User: What is the target, and where does this 71-residue minibinder sit?

Target: MNLSKIKSVVCFGEILWDILPDGKRPGGAPMNVAYHLYKLGLQSHLISSIGNDKAGIELLDFLNRIGVSSDWIQTNAHYDTSQVLASINQANEVSYEIVAPVAWDYIHWDNEMEQLIKAADAFVFGSLGSRNETSRATLIKMLEHASYKVFDVNLRAPHYSPEFVSDLLRHADMVKINAAELCLIAEWNGIDYSKELECIEAIFSKFGMNEILITKGAHGATYYNRNLTYEYPAYSINVADTIGSGDSFLAAFLAMKLADEPLEIALDYAVAMGAFITAQSGACPEYSKFDFDRFIWKRKWCESLKLTK

Starting binder: MSKKRKSYKIKPVTPKLAVQIQLTQAQVDQLNADAGRSGERLLTEEDQYALLIEGLHAAQRMLIAEREAAE

Predicted structure:
Amino acid sequence: MNLSKIKSVVCFGEILWDILPDGKRPGGAPMNVAYHLYKLGLQSHLISSIGNDKAGIELLDFLNRIGVSSDWIQTNAHYDTSQVLASINQANEVSYEIVAPVAWDYIHWDNEMEQLIKAADAFVFGSLGSRNETSRATLIKMLEHASYKVFDVNLRAPHYSPEFVSDLLRHADMVKINAAELCLIAEWNGIDYSKELECIEAIFSKFGMNEILITKGAHGATYYNRNLTYEYPAYSINVADTIGSGDSFLAAFLAMKLADEPLEIALDYAVAMGAFITAQSGACPEYSKFDFDRFIWKRKWCESLKLTK
Amino acid sequence: MSKKRKSYKIKPVTPKLAVQIQLTQAQVDQLNADAGRSGERLLTEEDQYALLIEGLHAAQRMLIAEREAAE
Repeated sequence: MNLSKIKSVVCFGEILWDILPDGKRPGGAPMNVAYHLYKLGLQSHLISSIGNDKAGIELLDFLNRIGVSSDWIQTNAHYDTSQVLASINQANEVSYEIVAPVAWDYIHWDNEMEQLIKAADAFVFGSLGSRNETSRATLIKMLEHASYKVFDVNLRAPHYSPEFVSDLLRHADMVKINAAELCLIAEWNGIDYSKELECIEAIFSKFGMNEILITKGAHGATYYNRNLTYEYPAYSINVADTIGSGDSFLAAFLAMKLADEPLEIALDYAVAMGAFITAQSGACPEYSKFDFDRFIWKRKWCESLKLTK
Repeated sequence: MSKKRKSYKIKPVTPKLAVQIQLTQAQVDQLNADAGRSGERLLTEEDQYALLIEGLHAAQRMLIAEREAAE
């Protein structure tokens, strides 16, 4: 990787506690992306908000422990630190209640952020952290200063509407989406999604973004820009390798793309990261770049080392 | 008019992919020099895997360039 200039990425949106019957754990897609970018050697910044409460202090402590800067985390005097109540019923079905409103629903503009955002090589945002009109208006102002705008759609019912998701799509340069989210967006717009390329071209035409990265679980991943398609089919022994953590997948793809690596290498690297993280506990497990490099090598070369004759 | 979309099915690295990653002594010496280490100090295991991954990506870049030149 070319390290003559360290690339920087700003991530915007939610940080939260996932509350499970057996305990709580930190979460939030933009936090997870920022973490993996940092672990991959990029400079990452997280813009979010916590309440003036113990849960917020604990999130700041967590960020410090994992190496993610808290410099751009706001504290809201009136709204609590976000919690997601996750429960498992007797049929092993997981349900989620994302409390609203919370502190990151009221992220405000800070003039010092303008230079941070202008200097960033990418700006990553999602739908959940934009559910409230206040944070969404702040986000849109931030996007006016960003040069490469990456929308991780990441829908969480009932915290989105077709209207505001469409507004965010119009601000994106690149969109990361899963197969179910693609279907929903197509349905909202009367677009036939049975022929994927035609669907993607219609979405490009309607919303104006230049790149779409689709994760397809066991069926792989596909990258589109206006002229090119790269398909990563699921060839793996382990199906989970292609659907791994979407946040770590996006981080690894961006790390390679911002290093100017060919897009098919970036996609391959992202798949490997998803597999690596899925094999571990939690969204932000402890690892080093060395651990990931070793995982990549062992995964990709183990059969080739047997071909000596 | 040849504005035809180019589409590639990415073939993940497999046992049958003929990629040879070779590090010359000069490459090892350059990595030690870049890290401020003398030629008497062995590469760490971390250094070795970073080299192997960089070699893998370099080989992939060469294969991509050959494919594009043939198109």

Expert: It is a PfkB domain-containing carbohydrate kinase protein from Bacteroidota. Its site combines a strand, Leu228 to Tyr232, with helices bearing Ile265, Phe290 and Trp297. All structures and binding effects here are computed, not measured.

User: In which direction does the first step, L17I, shift affinity?

Expert: Neither; predicted affinity is about unchanged. Leu17, in the binder's first helix, only grazes target Trp301, and isoleucine makes no lasting contact, so little seems at stake. The parent sequence, meaning the best so far, stays.

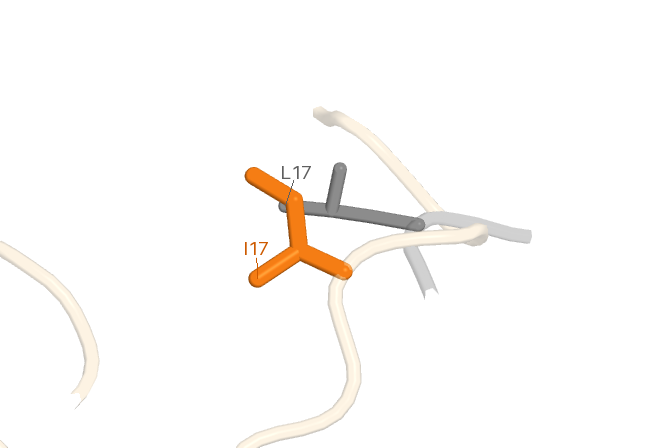
L17I, with the old side chain gray and the new orange; target residues, otherwise blue, are too distant to appear. Here and below, any dashes link polar atoms that lie close in one sampled model; the discussion ignores those that don't recur across predictions.

User: True or false: the E45K variant and the parent sequence bind about equally.

Expert: False; it is predicted to bind far worse. Glu45, in the binder's second helix, rests against target Phe290, and the variant has no reliable placement. A positive charge near target Arg294 may be unwelcome.

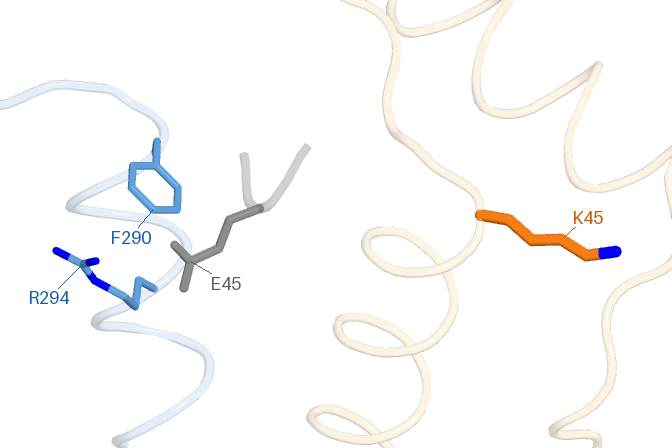
E45K overlaid on the earlier pose, with target Phe290 and Arg294.

User: Can L17E/H57I be regarded as beneficial?

Expert: Yes, predicted binding improves, and this becomes the parent sequence. In the binder's second helix, His57 touches target Met256, Ile265 and Tyr269, while Ile57 keeps only Ile265. Binder Glu17 has no steady partner, and binder Pro12 gains target Asp268. Isoleucine may suit the hydrophobic patch, but neither edit can be credited alone.

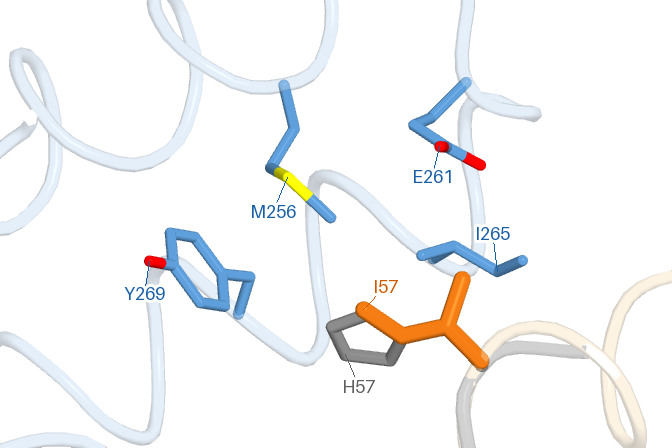
H57I with target Met256, Glu261, Ile265 and Tyr269.

User: Would K6V/I64H bind better or worse than the parent sequence?

Expert: Far worse in the predictions, with no dependable pose. Binder Lys6 pairs its strand backbone with target Asn227 and Thr229, while binder Ile64, in the second helix, lies against target Pro262, Glu264 and Ile265. Valine could keep that pairing, so the more polar histidine may be the problem, though the edits are not separated.

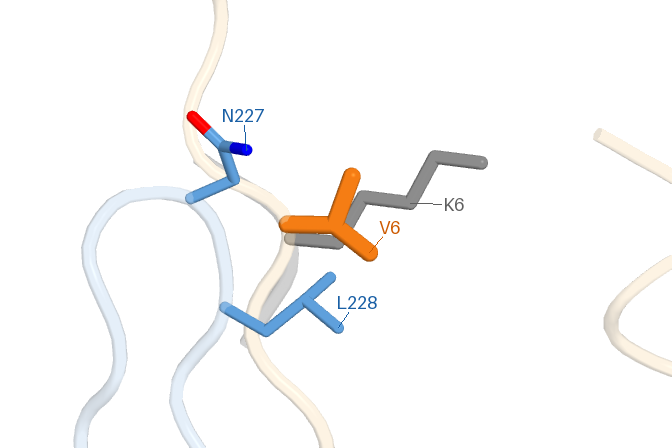
K6V with target Asn227 and Leu228.

User: Suppose P12Y/L52M were present. Would this be a poorer binder?

Expert: Yes, a far poorer one is predicted. Binder loop residue Pro12 touches target Tyr232 and Asp268, whereas tyrosine meets target Ser236 and Glu303. Binder position 52 keeps target Trp297 either way. Losing proline's rigidity may rearrange the loop, but methionine could contribute too.

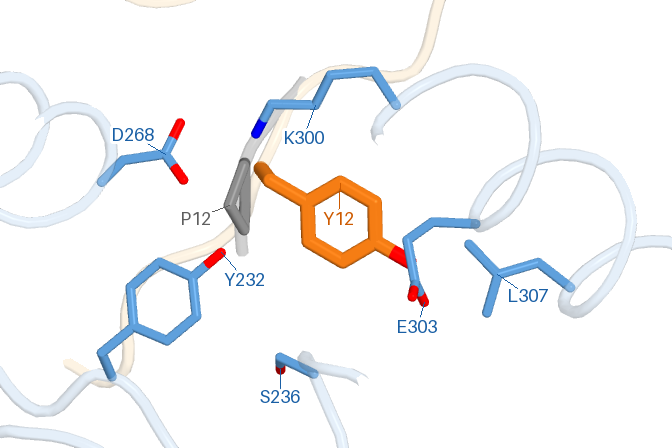
P12Y with target Tyr232, Ser236, Asp268 and Glu303.

User: Classify Y49L/I57H: enhancing, neutral or detrimental?

Expert: Strongly detrimental, as modelled, with no convincing placement. Tyr49, in the binder's second helix, spans target Phe290, Asp293, Arg294 and Trp297, a surface leucine probably cannot cover. Binder His57 is accommodated in the starting design, so suspicion falls mainly on the lost ring.

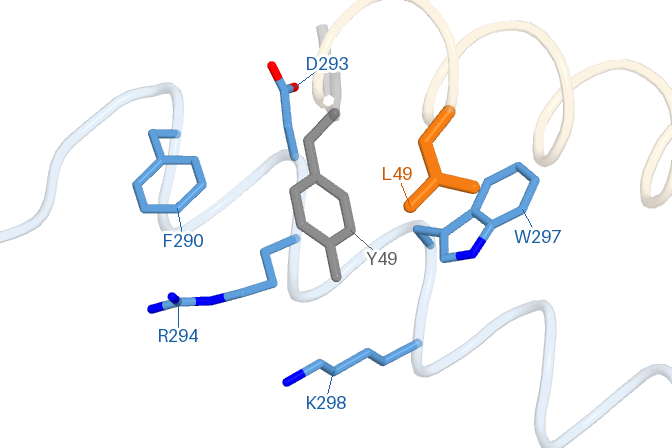
Y49L overlaid on the earlier pose, with target Phe290, Asp293, Arg294 and Trp297.

User: Which way does K6R/E45Q shift affinity?

Expert: Downward; affinity is expected to drop. Binder Arg6 keeps the backbone bonds and contact with target Leu228, and binder Gln45 still meets target Phe290. These unchanged contacts do not explain the decline.

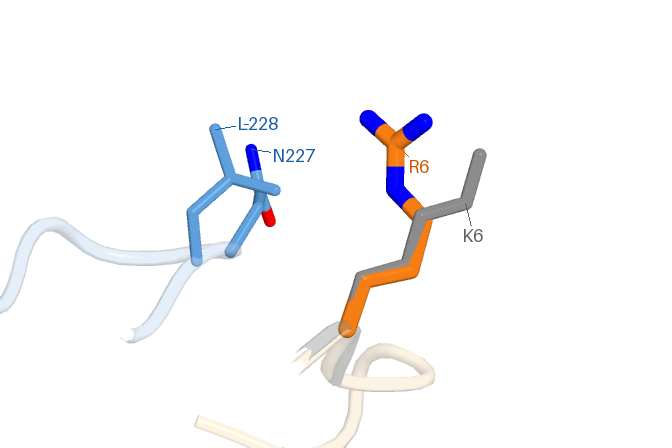
K6R with target Asn227 and Leu228.

User: The P15K variant and the parent sequence bind about equally. True or false?

Expert: False; it is predicted to bind far better and becomes the parent sequence. Pro15, in the binder's first helix, touches target Trp297, Lys300 and Trp301, while lysine merely brushes target Leu307. Nearby, binder Pro12 trades target Tyr232 and Asp268 for a backbone hydrogen bond to target Lys300. Binder Val13 gains target Lys300 and Glu303, and binder Ile10 loses target Leu267. Removing proline may let the preceding loop settle better against the target helix.

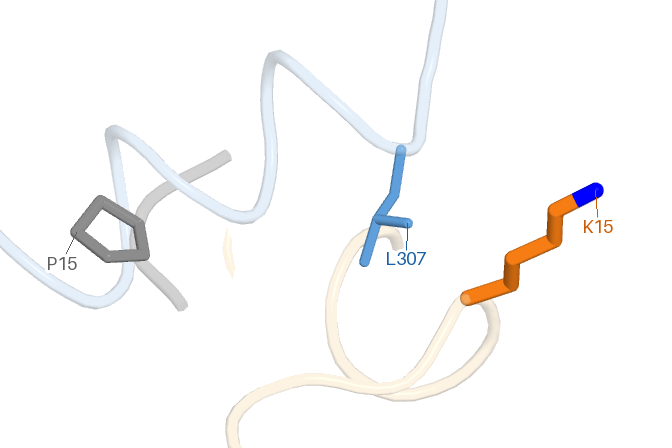
P15K with target Leu307, the old binder overlaid on the new pose.

User: Does T14S count as beneficial?

Expert: No, it is predicted to be very harmful. Binder loop residue Thr14 skims target Leu307, and serine skims target Ser304. Binder Pro12 loses its hydrogen bond, and binder Val13 loses target Glu303 and Leu307. Threonine's branching may help hold the loop's shape.

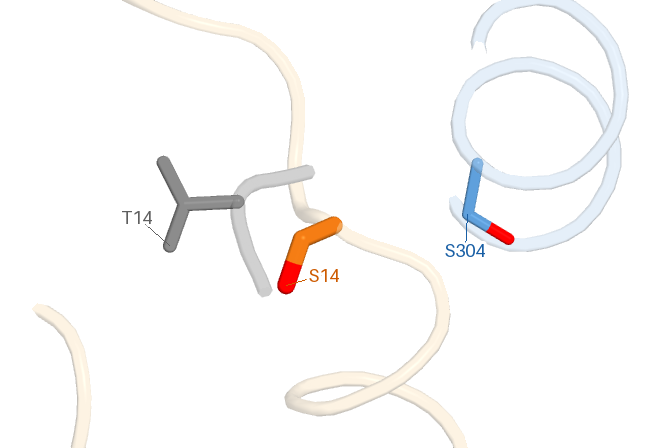
T14S with target Ser304, the old binder overlaid on the new pose.

User: Would A69K/A70K bind better or worse than the parent sequence?

Expert: Far worse, by prediction. Neither position, near the binder's end, steadily touches the target before or after. The distant binder loop loses contacts with target Lys300 and Glu303, but nothing local explains why.

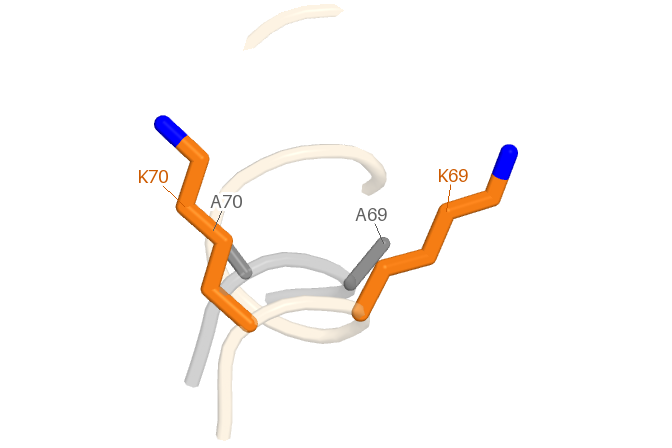
A69K/A70K, with no target residue near enough to draw.

User: Suppose the step is E46L. Does binding suffer?

Expert: Yes, predicted binding falls sharply. Glu46, in the binder's second helix, lies against target Phe290, and with leucine no trustworthy pose emerges. Despite its aromatic neighbor, this position may need a polar or acidic side chain.

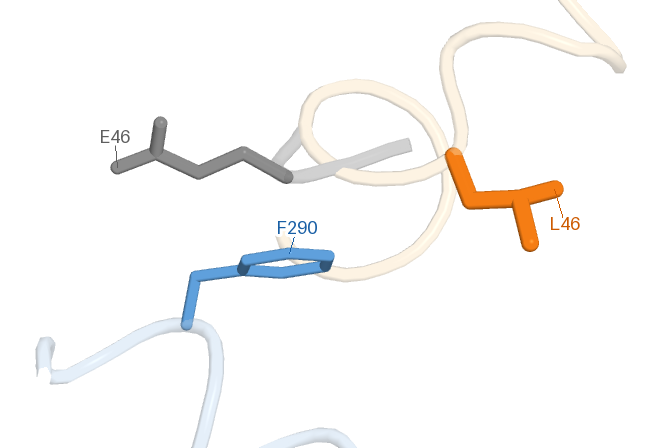
E46L overlaid on the earlier pose, with target Phe290.

User: Is V13I/Y49E enhancing, neutral or detrimental?

Expert: Highly detrimental in the models, leaving the placement uncertain. Binder Val13 fits against target Lys300, Glu303 and Leu307, where isoleucine adds bulk. Glutamate replaces the binder's Tyr49 ring with a negative charge near target Asp293. Either edit could be responsible.

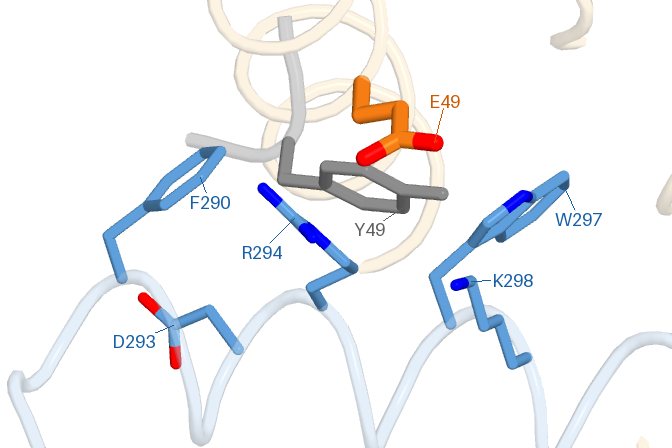
Y49E with target Phe290, Asp293, Arg294 and Trp297.

User: Predict the direction in which Y8L/R61N shifts affinity.

Expert: Downward; a large drop is expected, and no clear pose remains. Binder Tyr8 pairs its strand backbone with target Thr229 and Glu231 and leans on target Tyr230. Binder Arg61, in the second helix, forms a salt bridge with target Glu261. Losing the ring, the charge or both may loosen the interface.

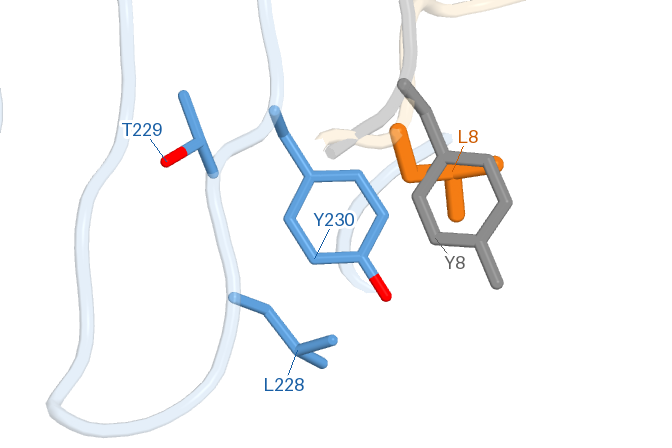
Y8L with target Leu228, Thr229 and Tyr230.

User: True or false: E68Y leaves binding about the same.

Expert: False; computed binding is far worse. Glu68, late in the binder's second helix, has no steady partner, while tyrosine hydrogen-bonds to target Tyr230. However, binder Glu17 loses a salt bridge with target Lys300, and binder Ala18 loses target Leu307. The new bond may come at the cost of the first helix's fit.

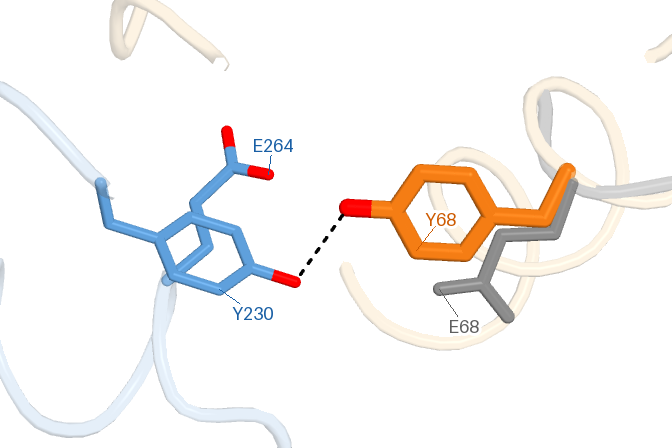
E68Y with target Tyr230 and Glu264.

User: Which design is best overall?

Expert: The one carrying P15K/L17E/H57I, predicted to bind far better than the start, with a confidently modelled interface.

Final binder: MSKKRKSYKIKPVTKKEAVQIQLTQAQVDQLNADAGRSGERLLTEEDQYALLIEGLIAAQRMLIAEREAAE

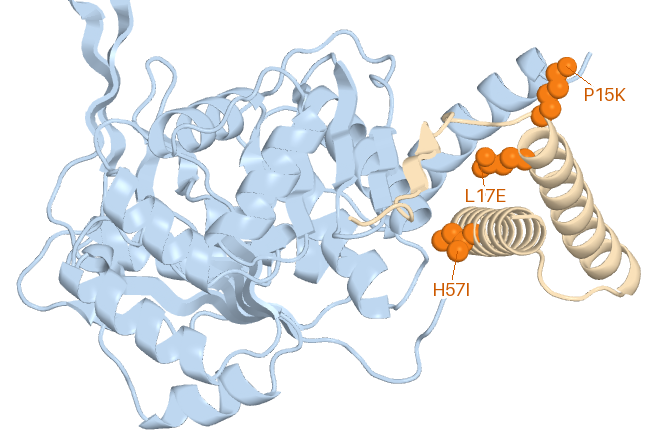
The final complex, target pale blue and binder pale orange, with the P15K/L17E/H57I side chains as orange spheres.

User: What does this target want from a binder?

Expert: The predictions favor backbone pairing with the target strand through binder Lys6, Tyr8 and Ile10, with binder Arg5 bridging to target Glu201. Along the binder's second helix, they favor acidic Glu45 and Glu46, aromatic Tyr49, aliphatic Leu52, Ile53, Ile57 and Ile64, and basic Arg61 and Arg67 facing target glutamates. Several of these preferences rest on contacts alone.

They also favor lysine over proline at binder position 15, with binder Pro12, Val13 and Glu17 gathered around target Lys300. On the binder, avoid lysine at 45, leucine at 46 and probably any loss of the Tyr49 ring. Treat even loosely engaged positions carefully: T14S, E68Y and A69K/A70K all greatly weaken predicted binding.